Q: How does a binder grip a surface where proline, glycine and phenylalanine lie among charged side chains that prefer water? That is the problem at this site on archaeal small ribosomal subunit protein eS6.

The target sequence is: MEIKLVISDPSSGKAHQFELKDEKARIFLGKKIGDTVDLTPIGFPGYKVKITGGSDKDGFPMRKDVQGTGRRRILLSSGPGYRPREKGIRKRKTVRGNTISEEIVQVNVKVIESGEKSLEELRGG

The starting nanobody is: QWQLVESGGGLVQAGGSLRLSCTASGFTFSSFDNAWYRQTAGNEREWVAFILTSGRTLYAKSVKGRFTISRDNAKNTVYLQMNSLKPEDTAVYYCATIIFDESSGLLLFYWGQGTPVTVSS

Predicted starting complex, target first:
């Protein structure tokens, strides 16, 4: 299992990407959009984050309001995956449920508690 | 070549103490963040403690107040002092050094061989 972890820091307005493999990625299995995760065990000392979204292997976005791990075709009027060409038109789009499975390749999180080292410092900078 | 060697594991009665050591060769421990992990059979490795380059320490909730991580820079060695041991602390203990690899985007973990600890009731 491999994921791209995108960590957004609301205080700085910056985002950082890290690659996670195998057991480090597996900490996200079964987690949902809105869940808090402690990143200390996977090498981010003192960091706690909230899951805000993600994408599956074919690029379909996760939605908080869609339960489960599977894809759904839903009728959209707003939100992730909505791209109307004409005002007032609803469109059926394929989205991913709110729960992380092995088919998720990107997990988006926001920092809710920072560690002593900044994310720049963790990268050696 | 980089090498980590753990020692100090063994059999101990509940309530007892052990001190684990991890000595590095080929690199300087104080240049990196270091950690202890532990593993029970059939489970993934569980984080126990961190010591940062600044000397600051962090602990898992299950060991806080009982375990102390420390570093002796002159000996290039990281220690884990384990007090008030419980049967739940039975595991193979691994030391790790963490570095970021810019080319892969990975946090790499360099592991020692592990030292087994058994806490009997």
């Amino acid at each position: 299992m491999e994921i791209k972890l995108v960590i957004s820091d609301p205080s700085s307005g910056k985002a950082h990407q890290f690659e996670l493999k195998d057991e480090k990625a597996r900490i996200f299995l079964g987690k949902k959009i809105g869940d808090t995760v402690d990143l200390t065990p996977i090498g981010f000392p003192g960091y706690k984050v909230k899951i805000t979204g993600g994408s599956d292997k074919d690029g379909f976005p996760m939605r908080k309001d869609v339960q489960g791990t599977g894809r759904r075709r839903i009728l959209l009027s707003s939100g992730p995956g909505y791209r109307p060409r004409e005002k007032g038109i609803r469109k059926r789009k394929t989205v991913r449920g709110n729960t992380i499975s092995e088919e998720i390749v990107q997990v988006n999180v926001k920092v809710i508690e920072s560690g002593e080292k900044s994310l720049e410092e963790l990268r050696g900078g | 070549q980089w090498q980590l060697v753990e020692s100090g594991g063994g059999l101990v009665q509940a309530g007892g103490s052990l001190r684990l050591s991890c000595t590095a060769s080929g690199f300087t421990f104080s240049s990196f963040d270091n950690a202890w992990y532990r593993q029970t059979a059939g489970n993934e490795r569980e984080w126990v403690a961190f010591i940062l380059t600044s000397g600051r320490t962090l602990y898992a909730k299950s060991v806080k107040g009982r375990f102390t991580i420390s570093r002796d820079n002159a000996k290039n060695t990281v220690y884990l002092q384990m007090n008030s041991l419980k049967p739940e602390d039975t595991a193979v203990y691994y030391c790790a050094t963490i570095i970021f690899d810019e080319s892969s985007g990975l946090l790499l973990f360099y592991w020692g061989q592990g030292t087994p600890v058994t806490v009997s009731s």

A: It has to cover the nonpolar patch while leaving the charges either water or a partner. All structures and outcomes here are computed predictions, untested by experiment. Numbering runs sequentially along each chain, not by an antibody scheme.

Q: Does the nanobody change Leu107Trp, in CDR3, raise, lower or preserve binding?

A: It lowers predicted binding sharply. Leu107 rests against the target's Gly43 and Phe44, whereas the tryptophan variant has no reliable placement. The double ring is probably too large for that space.

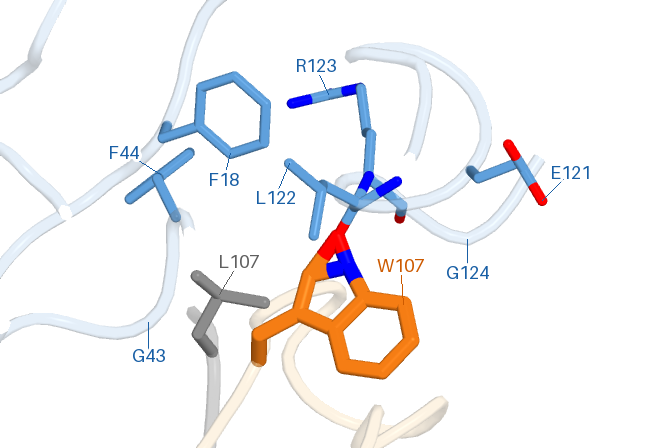
Leu107Trp, with the old side chain gray, the new one orange, and target residues including Gly43 and Phe44 blue. These views use one predicted model apiece and draw its polar contacts as dashes; some don't hold up in repeat predictions, and the text doesn't count them.

Q: Would you expect Phe50Gly/Gly105Met/Leu106Tyr to destabilise the complex?

A: Yes, it is likely destabilised severely. Originally, Phe50 covers target Thr40, Gly43 and Pro45, Gly105 pairs backbones with target Glu19, and Leu106 touches target Glu19 and Lys21. The variant's binding mode is uncertain, and no single change can be blamed.

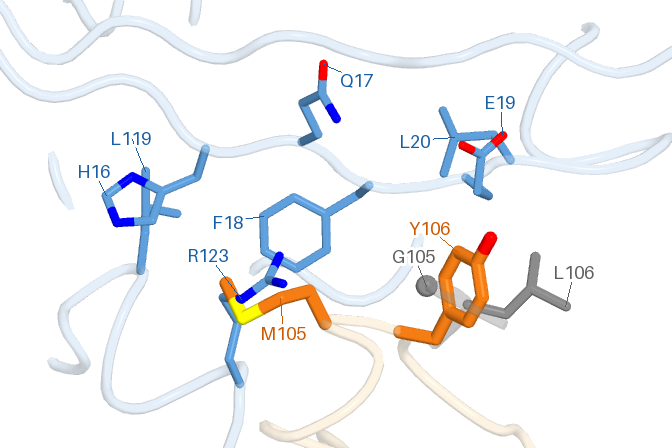
Leu106Tyr and Gly105Met, overlaid on the earlier pose near target Gln17, Phe18 and Glu19.

Q: Is Phe109Trp an improvement over the current lead?

A: No, it is predicted to be a long way behind. This CDR3 phenylalanine fits against target Lys24, Ile42 and Gly43. Tryptophan yields no convincing complex, suggesting that being aromatic is not enough.

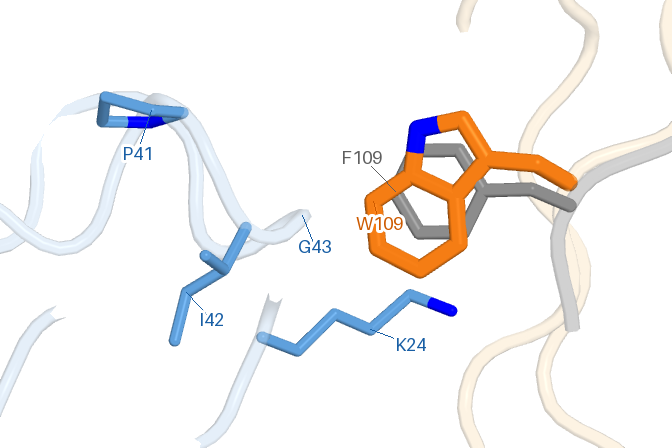
Phe109Trp beside target Lys24, Ile42 and Gly43.

Q: How would you characterise the effect of Phe100Ile?

A: Very unfavourable: modelled binding suffers badly. Phe100, in CDR3, lies against target Phe18 and Arg123, and with isoleucine the docking becomes unreliable. A flat ring can suit both aromatic and arginine neighbours, which a shorter, branched chain may fail to match.

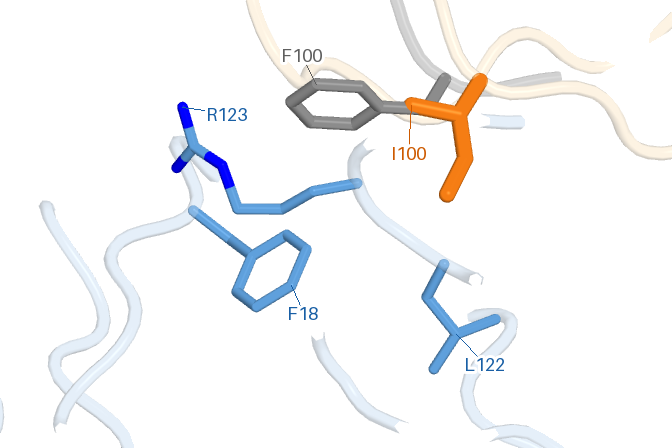
Phe100Ile with target Phe18, Leu122 and Arg123.

Q: What does Leu52Phe, in CDR2, do to binding?

A: It greatly lowers expected binding. Leu52 nestles against target Pro45 and Glu116, but the variant finds no dependable fit. A rigid ring may crowd this spot.

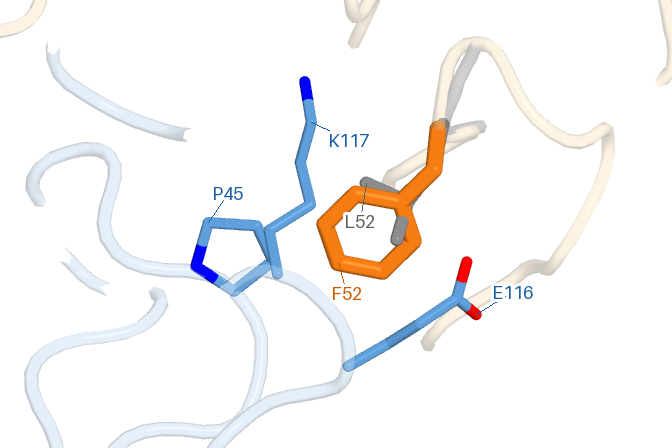
Leu52Phe, overlaid on the earlier pose near target Pro45, Glu116 and Lys117.

Q: Would Leu106Gln destabilise the complex?

A: No, the complex is likely stabilised, and this becomes the current lead. Glutamine touches target Glu19 and Lys21 just as leucine does, so the contacts alone don't explain the gain. An amide plausibly suits those charged neighbours better.

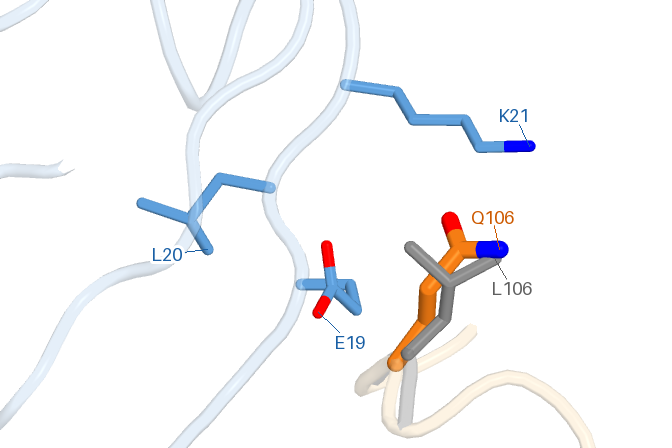
Leu106Gln beside target Glu19, Leu20 and Lys21.

Q: With Gln106 in the binder, is Leu107Trp an improvement?

A: No, it is a large predicted setback. Leu107 now contacts target Phe18 as well as Gly43 and Phe44, and tryptophan again leaves the placement unresolved. The new neighbour apparently makes no room for it.

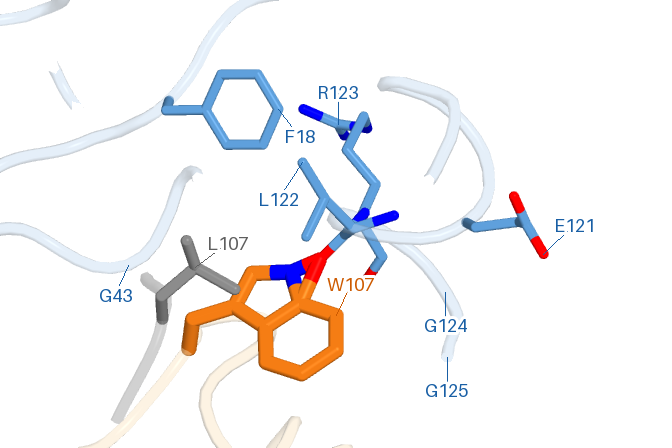
Leu107Trp among target Phe18, Gly43, Leu122 and Arg123.

Q: What is the effect of Phe50Met?

A: Strongly unfavourable for computed binding. The CDR2 ring spans target Thr40, Gly43 and Pro45, while methionine gives no trustworthy arrangement. It is hydrophobic too, but may be too flexible and narrow to support that loop.

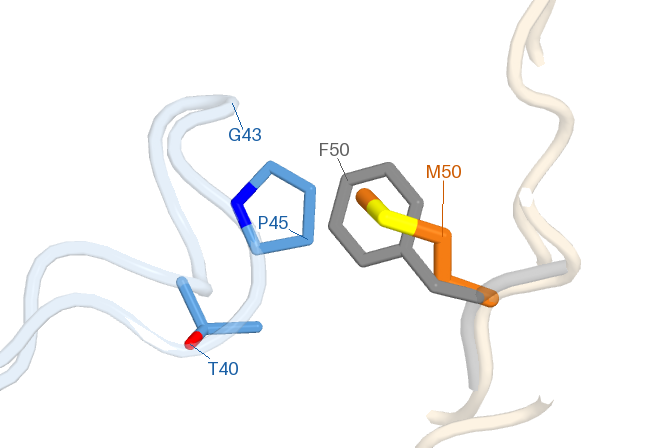
Phe50Met, overlaid on the earlier pose near target Thr40, Gly43 and Pro45.

Q: Does Phe29Leu/Ser31Arg/Phe32Tyr raise, lower or preserve binding?

A: It raises predicted binding, and all three changes join the current lead. None of these CDR1 positions holds a steady contact with the target before or after, so the gain is unexplained and belongs to the set.

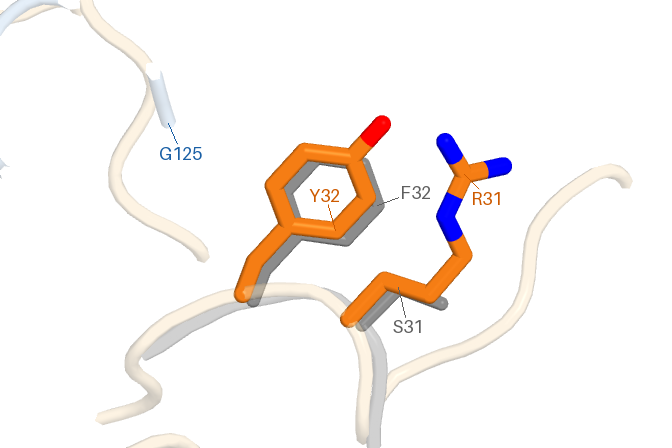
Phe32Tyr and Ser31Arg, with target Gly125.

Q: Would you expect Phe109Tyr to destabilise the complex?

A: Yes, likely by a wide margin. Phenylalanine's fit against target Lys24, Ile42 and Gly43 gives way to an uncertain placement. Tyrosine adds only a hydroxyl, so, taken with tryptophan, this suggests little tolerance for extra size or polarity.

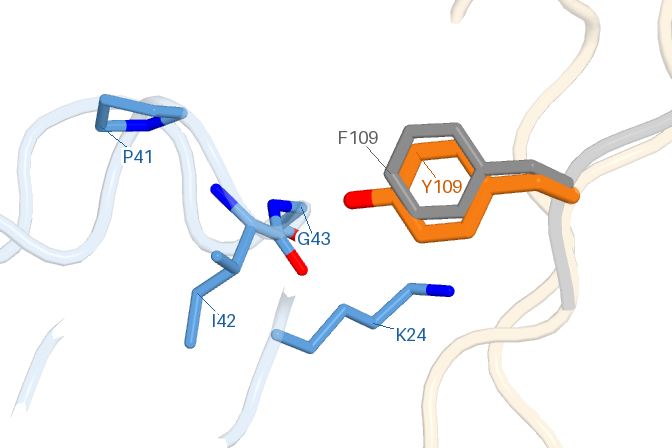
Phe109Tyr, overlaid on the earlier pose near target Lys24, Ile42 and Gly43.

Q: Does Ser54Gly improve on the current lead?

A: No, predicted binding falls back. Ser54, in CDR2, hydrogen-bonds to target Glu116, while glycine makes no lasting contact. The binder's Leu52 also loses touch with that glutamate, so the serine may help hold this edge together.

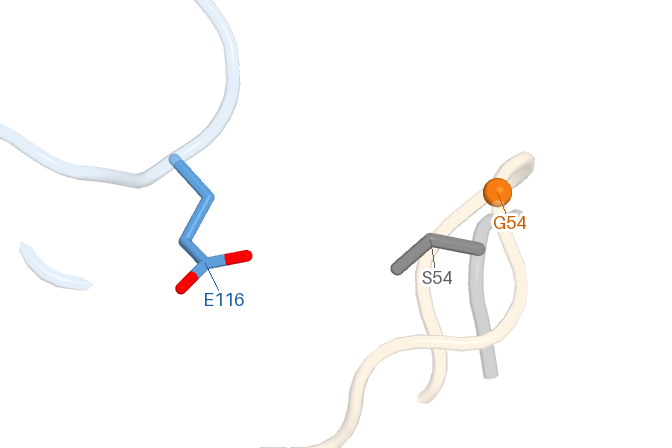
Ser54Gly beside target Glu116.

Q: How would you characterise Asp33Tyr, in CDR1?

A: Unfavourable: modelled binding suffers. Asp33 forms a salt bridge with target Lys117. Tyrosine instead touches target Pro45, Lys117 and Leu122 and hydrogen-bonds to the lysine's backbone. Binder Thr53 and Ser54 gain hydrogen bonds to target Glu116, while binder Tyr37 and Arg56 lose their packing against target Pro41 and Glu116, respectively. The new contacts seemingly cannot repay the lost charge pair and packing.

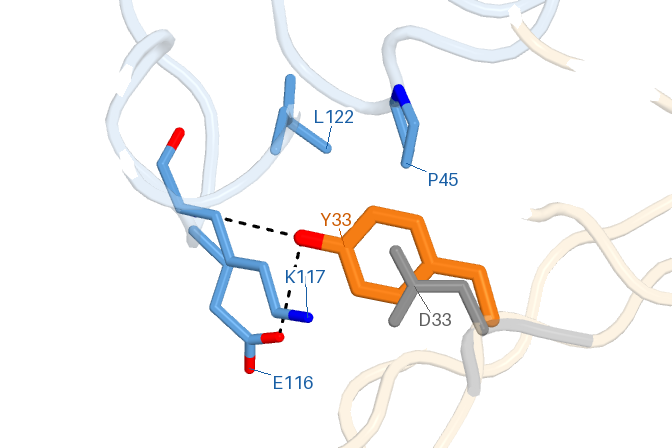
Asp33Tyr with target Pro45, Glu116, Lys117 and Leu122.

Q: Does Gly105Asn raise, lower or preserve binding?

A: It raises expected binding and is carried forward. Asparagine keeps glycine's backbone pairing with target Glu19, then adds hydrogen bonds to the target's Gln17 backbone and to Arg123. An amide can both donate and accept, which probably ties CDR3 to strand and helix together.

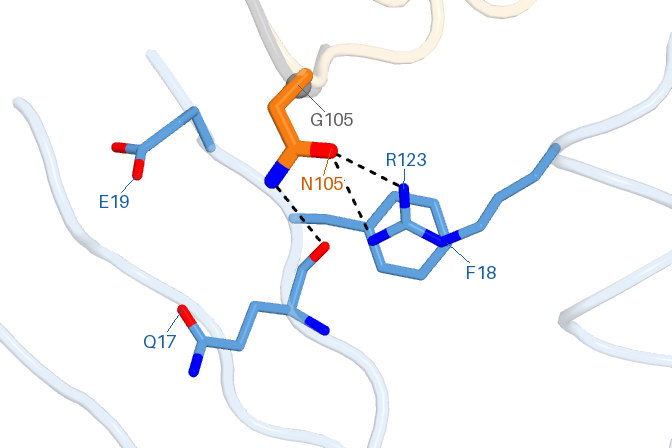
Gly105Asn with target Gln17, Phe18, Glu19 and Arg123.

Q: Would Leu52Val destabilise the complex?

A: No, stability likely stays about the same, and the current lead keeps leucine. Valine retains target Pro45 and Glu116 and adds Lys117. Binder Phe50 gains contact with target Gly43, and binder Leu58 with target Glu116. However, binder Thr53 and Ser54 lose their hydrogen bonds to target Lys117 and Glu116, and binder Arg56 slips off that glutamate. Gains and losses appear to cancel.

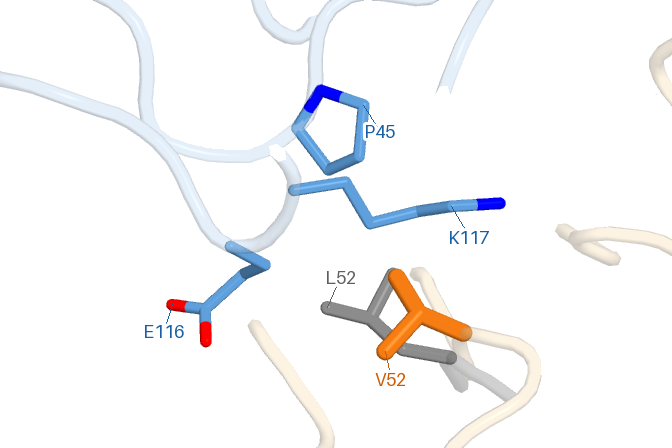
Leu52Val beside target Pro45, Glu116 and Lys117.

Q: Is Ile98Leu/Leu107Phe/Phe109Leu an improvement?

A: No, it is predicted to be far worse. Ile98 only grazes target Gly43, whereas leucine settles against Gly43 and Pro45. Phe107 keeps target Phe18 and Phe44, trades Gly43 for Leu122, and makes a backbone hydrogen bond to Lys24. Leu109 loses target Ile42 and Gly43 and scarcely reaches Lys24, and binder Asp33 stops packing against target Lys117. Losing the ring at 109 is a plausible cause, but this step doesn't isolate it.

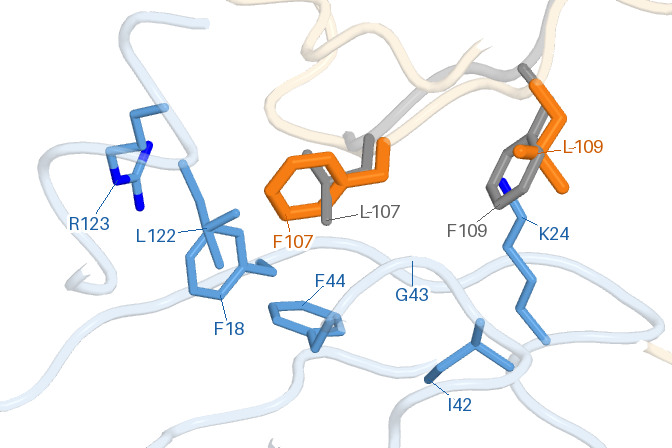
Leu107Phe and Phe109Leu among target Phe18, Lys24, Ile42, Gly43 and Phe44.

Q: What is the effect of Arg56Lys?

A: Neutral: computed binding is essentially unaltered, so arginine stays. Both lie against target Glu116, suggesting that either long, positive side chain serves at this CDR2 position.

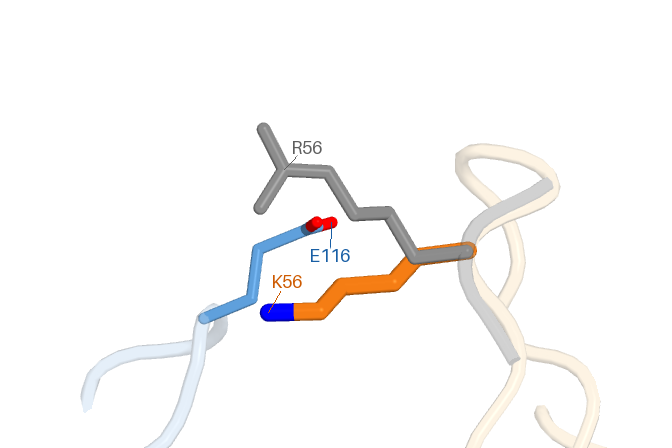
Arg56Lys beside target Glu116.

Q: Which design comes out best overall?

A: The one carrying Phe29Leu/Ser31Arg/Phe32Tyr/Gly105Asn/Leu106Gln. It is predicted to bind far better than the start, with a confidently modelled interface.

Its sequence is: QWQLVESGGGLVQAGGSLRLSCTASGFTLSRYDNAWYRQTAGNEREWVAFILTSGRTLYAKSVKGRFTISRDNAKNTVYLQMNSLKPEDTAVYYCATIIFDESSNQLLFYWGQGTPVTVSS

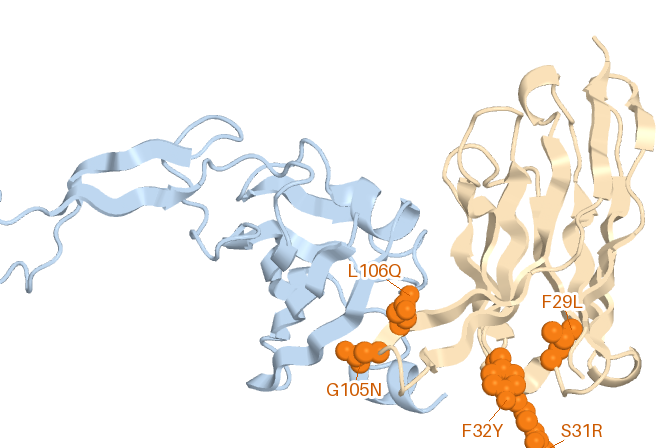
The whole final complex, with the target pale blue, the binder pale orange, and side chains that differ from the start as orange spheres.

Q: What does this target want from a binder?

A: The predictions favour closely fitted hydrophobic side chains at the centre: binder Phe50, Leu107 and Phe109 along the target loop from Thr40 to Pro45, and binder Phe100 against target Phe18 and Arg123. The binder's framework Tyr37 and Trp47 also meet that loop, though no step tests them.

Around the rim, they favour polar partners: Asp33 for target Lys117, Ser54 and arginine or lysine at 56 for target Glu116, Asn105 for target Gln17 and Arg123, and Gln106 beside target Glu19 and Lys21. Binder position 52 accepts leucine or valine.

They argue against tryptophan at binder position 107, phenylalanine at 52, larger rings at 109, removing the rings at 50 or 100, and giving up the serine at 54 or the salt bridge at 33.